Mutational analysis of a minibinder against an anticodon-binding domain

The target is a class I aminoacyl-tRNA synthetase anticodon-binding domain-containing protein from Actinomycetota. Its site combines largely nonpolar helix surfaces with proline-rich loop segments and several charged residues.

Target sequence: MVLLGEAPEMLAFLFTAGDAVVIEEDARATLKEGAADVLDAAIGALEPLEDFSAEPIQAALREAIVDGLGVKPRLAFGPLRVAVSGRRISPPLFESMEILGRESSLGRLRALRASL

Starting 94-residue binder: SNKKEKKKLRKIIREILKLMVAYAQAKGKNPEKEKKVKKKLREKKEEMKEAIKEFKNAVGNEEEEDDDDGDEDTLTTLYWAEKAYQLIKQLLRQ

Here is the predicted structure of the unmutated complex.
Amino acid sequence: MVLLGEAPEMLAFLFTAGDAVVIEEDARATLKEGAADVLDAAIGALEPLEDFSAEPIQAALREAIVDGLGVKPRLAFGPLRVAVSGRRISPPLFESMEILGRESSLGRLRALRASL
Amino acid sequence: SNKKEKKKLRKIIREILKLMVAYAQAKGKNPEKEKKVKKKLREKKEEMKEAIKEFKNAVGNEEEEDDDDGDEDTLTTLYWAEKAYQLIKQLLRQ
């Protein structure tokens, strides 16, 4: 049995160093108008965040994107999921960011943002 | 409530994912840490099994409206809990 093989490919981003995640074509295709604004808001909210754990991350992102930009909650985090995991479907986002840590999470958000 | 049980599943998912990353880092390099992480994974396997049962009992006979969180809907949370449980089982057979 291969832990990082076929079945757990959706988890590979958790084992990738730094910001070296590859964005899948079908995931990139889901990015709509406004994705850059969402990424900018996310980066701005997470840079000063002192407690980089799942619940504070969620609260900061919800405040910046849902409340701040008026994006519907179910649409708010798609661009972040693409940036962080490279995929459309991934484990819970905020918990994944906590596992990756601040530097990796922000690096991935900035990398996707720079490509837009 | 359903929301409490959903939060419990997400916490256990996070703990399992952390242990899987730790296992991958230790495997082939640090046998003592690998052994400790596998022991914790066995404990989390049982914890997740019970948490999934509790969650299904809390929501299984009710149709729950998903929260407008985007990332926290009931079906997605249950899917990843089940996935994490199956991955632990596969890992422990090695």

All structures and outcomes below are model predictions, and none has been checked by experiment. Each variant is made from and compared with the working design, the best so far, and its mutations are carried forward only if it improves on that design. Mutations always refer to the binder.

Variant 1. With Glu72 to Asp, Lys83 to Ala and Gln94 to Arg, predicted binding drops. Loop position 72 and helix 3 position 83 make no stable contact before or after, while terminal position 94 loses its faint touch on target Leu3. These small differences do not explain the decline.

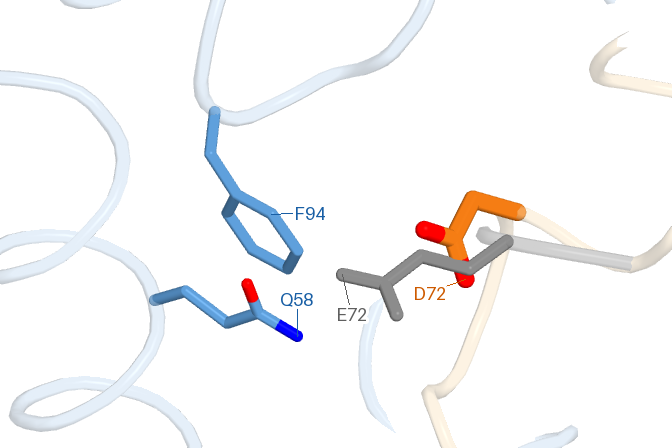
Glu72 to Asp near target Gln58 and Phe94, with the old side chain gray, the new one orange and target residues blue. Only one of the repeated predictions is pictured each time, with dashes for its possible hydrogen bonds; a bond that most other predictions lack is treated as absent in the text.

Variant 2. The Lys83 to Gln variant is expected to bind less well. Lysine has no lasting target contact, and glutamine only grazes target Ala7. The lost positive charge may matter, but the contacts offer no clear cause.

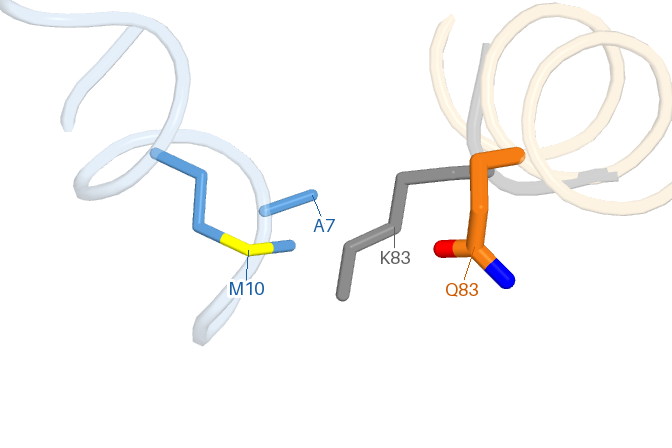
Lys83 to Gln, with target Ala7 and Met10.

Variant 3. Leu17 is changed to Met, and the computed outcome is a decline in binding. From helix 1, leucine packs against target Leu11, Leu14, Pro91 and Ile99. Methionine trades Leu11 for Glu95, and contacts gained elsewhere do not compensate. Branched leucine may fit this hydrophobic patch better than a longer, more flexible chain.

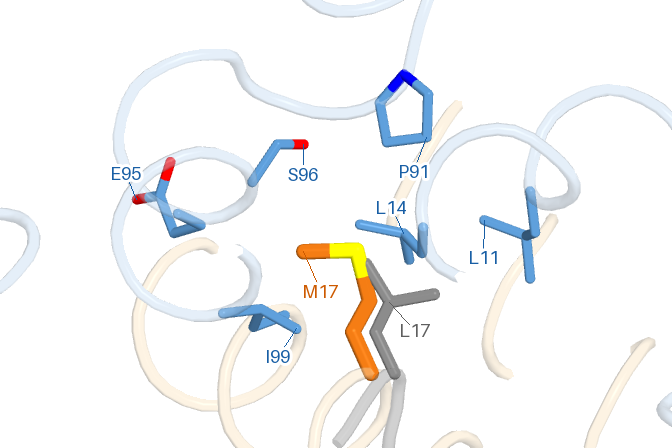
Leu17 to Met among target Leu11, Leu14, Pro91, Glu95 and Ile99.

Variant 4. Together, Val21 to Lys, Asp69 to Thr and Glu72 to Val greatly destabilize the modelled complex. No reliable pose emerges, so the new contacts are unknown. Val21, in helix 1, normally rests on target Phe15, whereas the two loop residues contribute little contact. A charge against that aromatic ring is a plausible cause, though it is not isolated here.

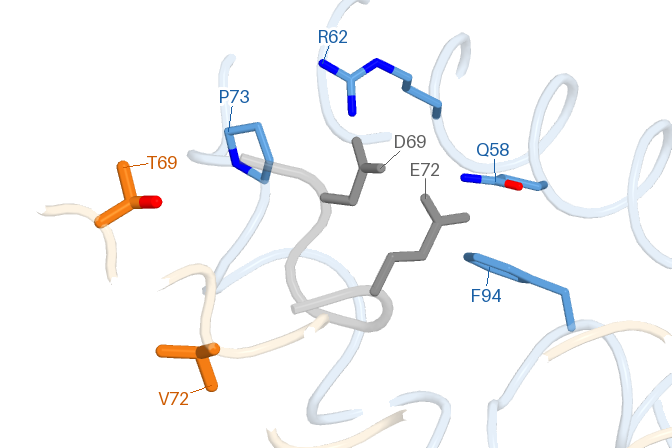
Asp69 to Thr and Glu72 to Val, laid onto the earlier pose near target Gln58, Arg62, Pro73 and Phe94.

Variant 5. For Ile13 to Leu, Asp68 to Glu and Gln90 to Leu, predicted affinity is down. Leu13 in helix 1 packs more fully on target Pro92, and Leu90 in helix 3 brushes target Leu3, but loop position 68 leaves target Pro73. Binder Leu17 also loses target Pro91, and binder Asp71 loses its hydrogen bond to the target Leu93 backbone. The losses may outweigh the gains.

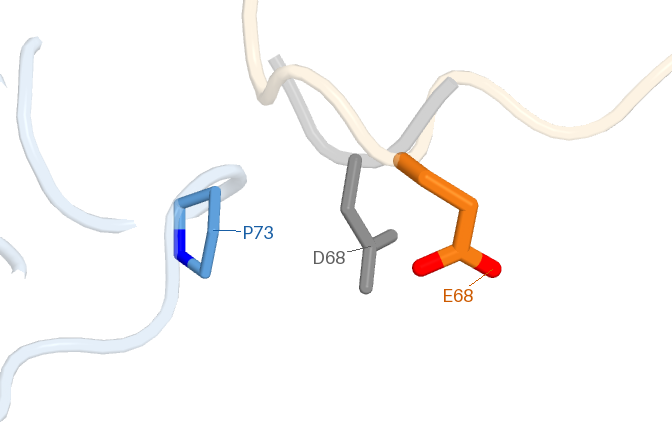
Asp68 to Glu, with target Pro73.

Variant 6. The modelled affinity of the Tyr79 to Val variant falls behind the working design. This helix 3 tyrosine only skims target Met10; valine instead meets target Ile89 in a shifted pose. Binder Leu17 loses target Leu14, and binder Asp71 loses both its salt bridge to target Arg81 and its bond to Leu93. The large ring may help set the binder's orientation.

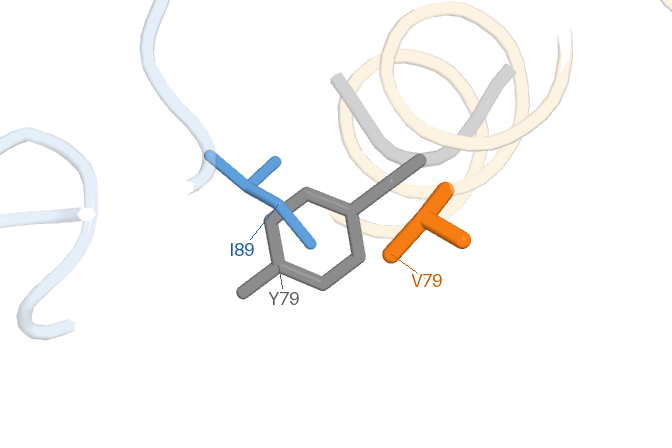
Tyr79 to Val near target Ile89, with the old binder laid onto the new pose.

Variant 7. With Gln90 to Tyr, binding drops in the model. Glutamine has no stable partner, whereas tyrosine packs against and hydrogen-bonds to target Glu6. However, binder Leu17 again loses target Pro91, suggesting that the new peripheral contact comes at the expense of central packing.

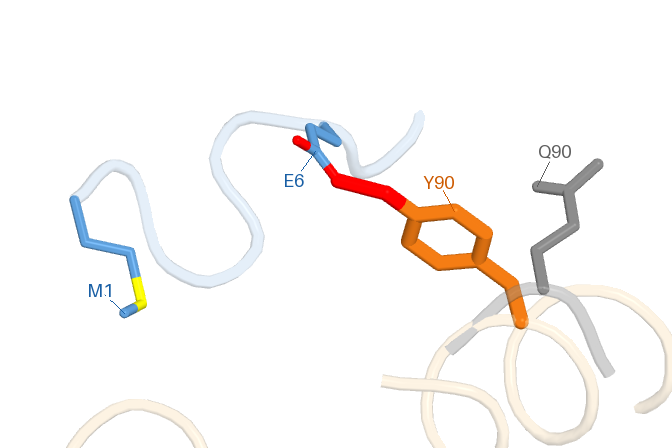
Gln90 to Tyr, with target Met1 and Glu6.

Variant 8. The Val21 to Gln variant is predicted to bind more weakly. Both side chains lie against target Phe15, but a polar amide probably suits that ring less well than a hydrocarbon does. The hydrogen bond from binder Asp71 to target Leu93 also disappears.

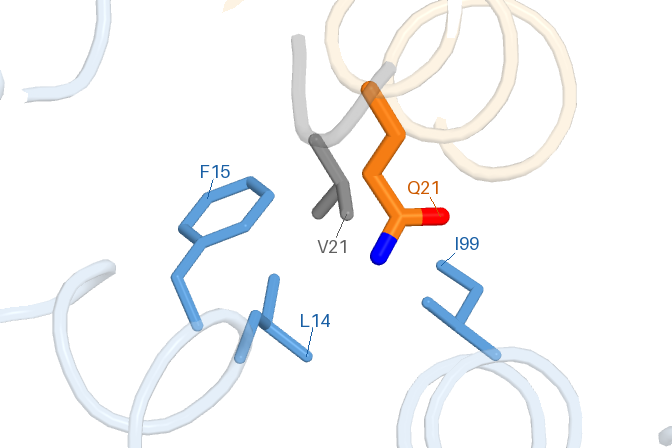
Val21 to Gln, with target Leu14, Phe15 and Ile99.

Variant 9. Trp80 is changed to Pro, and the result is a steep decline in predicted binding. Tryptophan spans target Met10, Leu11, Ser90, Pro91 and Pro92 and hydrogen-bonds to the Ser90 backbone. With proline, the model cannot place the binder reliably. Proline offers neither the broad ring nor the hydrogen-bond donor, and probably distorts helix 3 as well.

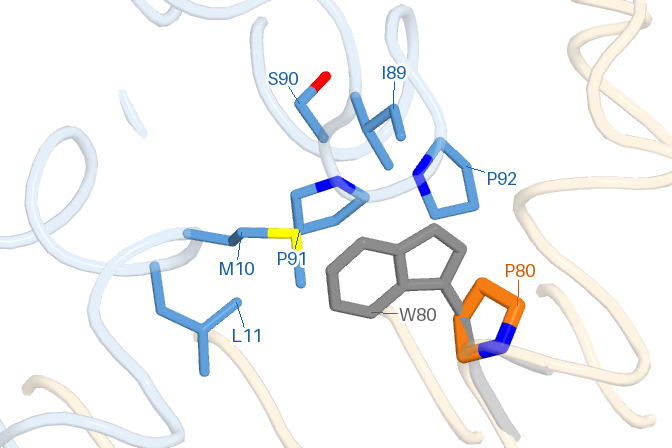
Trp80 to Pro, laid onto the earlier pose among target Met10, Leu11 and Ile89 through Pro92.

Variant 10. Together, Val21 to Ile, Asp69 to Tyr and Glu72 to Leu stabilize the modelled complex. Ile21 keeps target Phe15 with a larger nonpolar side chain. Where Asp69 made only glancing contacts, Tyr69 packs on target Arg62 and forms a backbone hydrogen bond with target Gln58. Leu72 reaches target Pro92, unlike the glutamate, and binder Arg10 also gains packing there. Added nonpolar contact plausibly helps, although no single mutation can be credited. All three enter the working design.

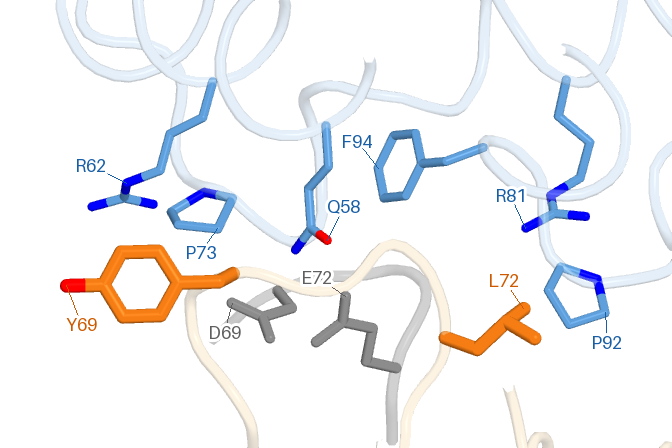
Asp69 to Tyr and Glu72 to Leu, with target Gln58, Arg62, Pro92 and Phe94.

Variant 11. For Glu15 to Asp, predicted affinity is up. This helix 1 position keeps its charge and has no persistent target contact in either form, so the interface does not explain the gain. Asp15 is carried forward.

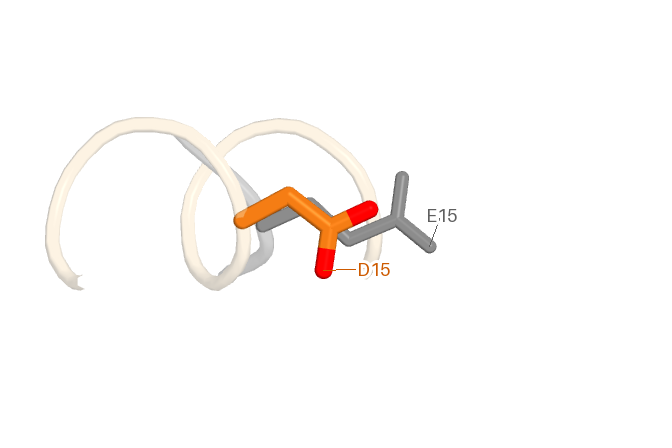
Glu15 to Asp, with no target residue close enough to be drawn.

Variant 12. The computed affinity of the variant combining Leu17 to Met, Asn57 to Gln and Leu78 to Ile falls far behind the working design. Met17 again exchanges target Leu11 for Glu95. Positions 57 (helix 2) and 78 (helix 3) stay clear of the target, yet binder Trp80 loses target Ile89 and Pro92. Disturbed packing around both Leu17 and Trp80 may account for the large drop.

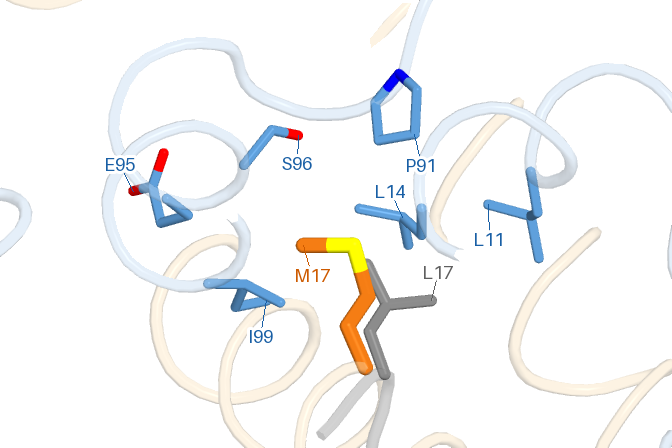
Leu17 to Met, with target Leu11, Leu14, Pro91, Glu95 and Ile99.

Variant 13. With Leu17 to Met, Asn61 to Glu and Asp68 to Glu, predicted binding drops sharply. Met17 retains leucine's partners, and loop position 61 remains unengaged. Position 68 exchanges a light touch on target Gln58 for a backbone hydrogen bond with target Arg62. These contacts do not account for the loss.

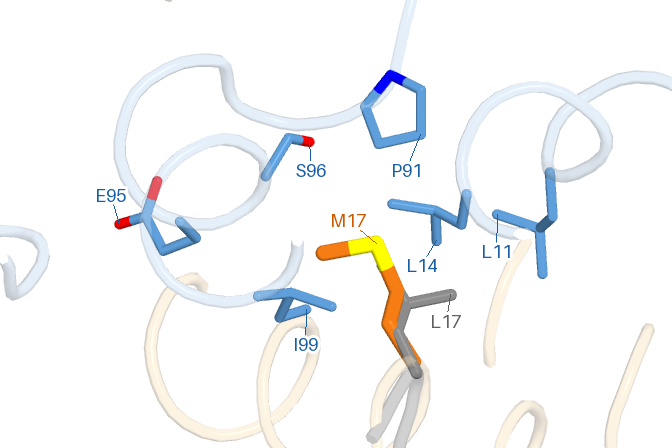
Leu17 to Met beside target Leu11, Leu14, Pro91 and Ile99.

Variant 14. The variant with Leu17 to Met alone is expected to bind less well. Methionine keeps the same partners, although binder Trp80 loses target Leu11. The repeated penalty suggests that shape matters here beyond which residues touch. It is smaller than in variants 12 and 13, so their other mutations probably add to the cost.

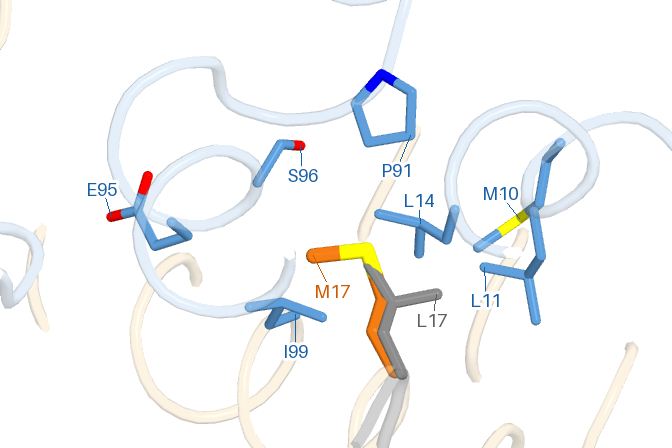
Leu17 to Met, with target Met10, Leu11, Leu14, Pro91 and Ile99.

Variant 15. Lys27 is changed to His, and predicted binding is essentially unchanged. This loop position gives up only a marginal contact with target Leu3. Binder Trp80 loses target Leu11 here too, so that loss alone is unlikely to explain variant 14. The working design keeps Lys27.

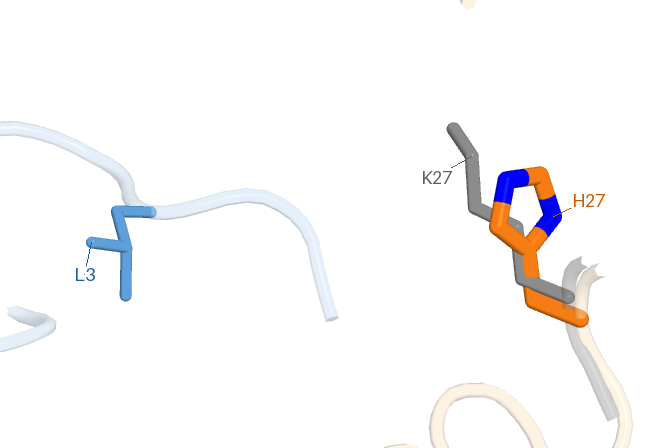
Lys27 to His, with target Leu3.

Variant 16. Arg14 to Glu destabilizes the modelled complex. Both side chains pack from helix 1 against target Glu95 and Ile99, but arginine's salt bridge to target Glu98 gives way to two neighboring negative charges. Repulsion in place of attraction is the likely cause.

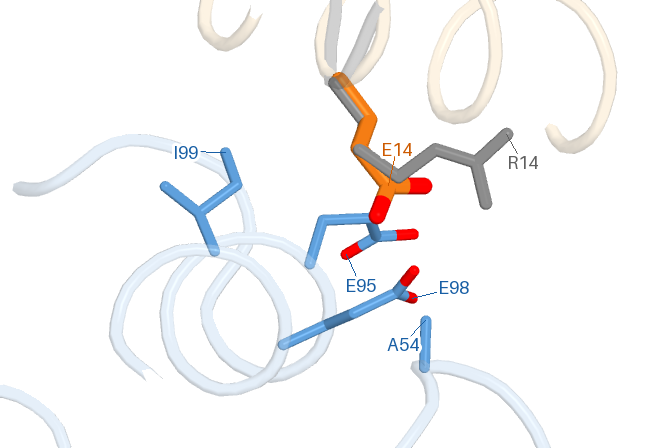
Arg14 to Glu, with target Glu95, Glu98 and Ile99.

The best design is variant 11, which carries Glu15 to Asp, Val21 to Ile, Asp69 to Tyr and Glu72 to Leu. It is predicted to bind far better than the starting binder, with a confidently modelled interface.

Final sequence: SNKKEKKKLRKIIRDILKLMIAYAQAKGKNPEKEKKVKKKLREKKEEMKEAIKEFKNAVGNEEEEDDDYGDLDTLTTLYWAEKAYQLIKQLLRQ

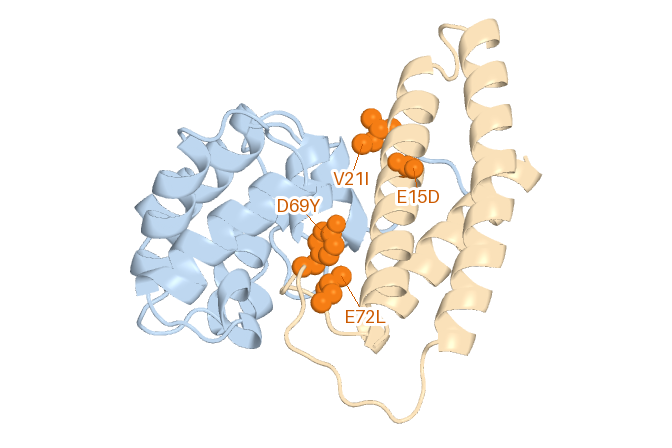
The final complex, with the target pale blue, the binder pale orange and side chains that differ from the start as orange spheres.

Against this target, the predictions favor a well-fitted hydrophobic center with charged partners at its edge. Binder position 17 suits leucine, against target Leu11, Leu14, Pro91 and Ile99. Position 80 suits tryptophan, which covers target Met10, Leu11 and Ile89 through Pro92, and position 21 suits a branched nonpolar residue on target Phe15. Target Glu95 and Glu98 pair with binder Arg10, Arg14 and Lys18, although only position 14 is probed. Binder Asp71, never mutated, links the loop to target Arg81 and the Leu93 backbone, and nearby Tyr69 and Leu72 are favored as a set with Ile21.

The predictions argue against methionine at 17, a polar side chain at 21, an acid at 14, proline at 80 and valine at 79. They also disfavor adding peripheral contacts, as with tyrosine at 90, when central packing is lost in the process.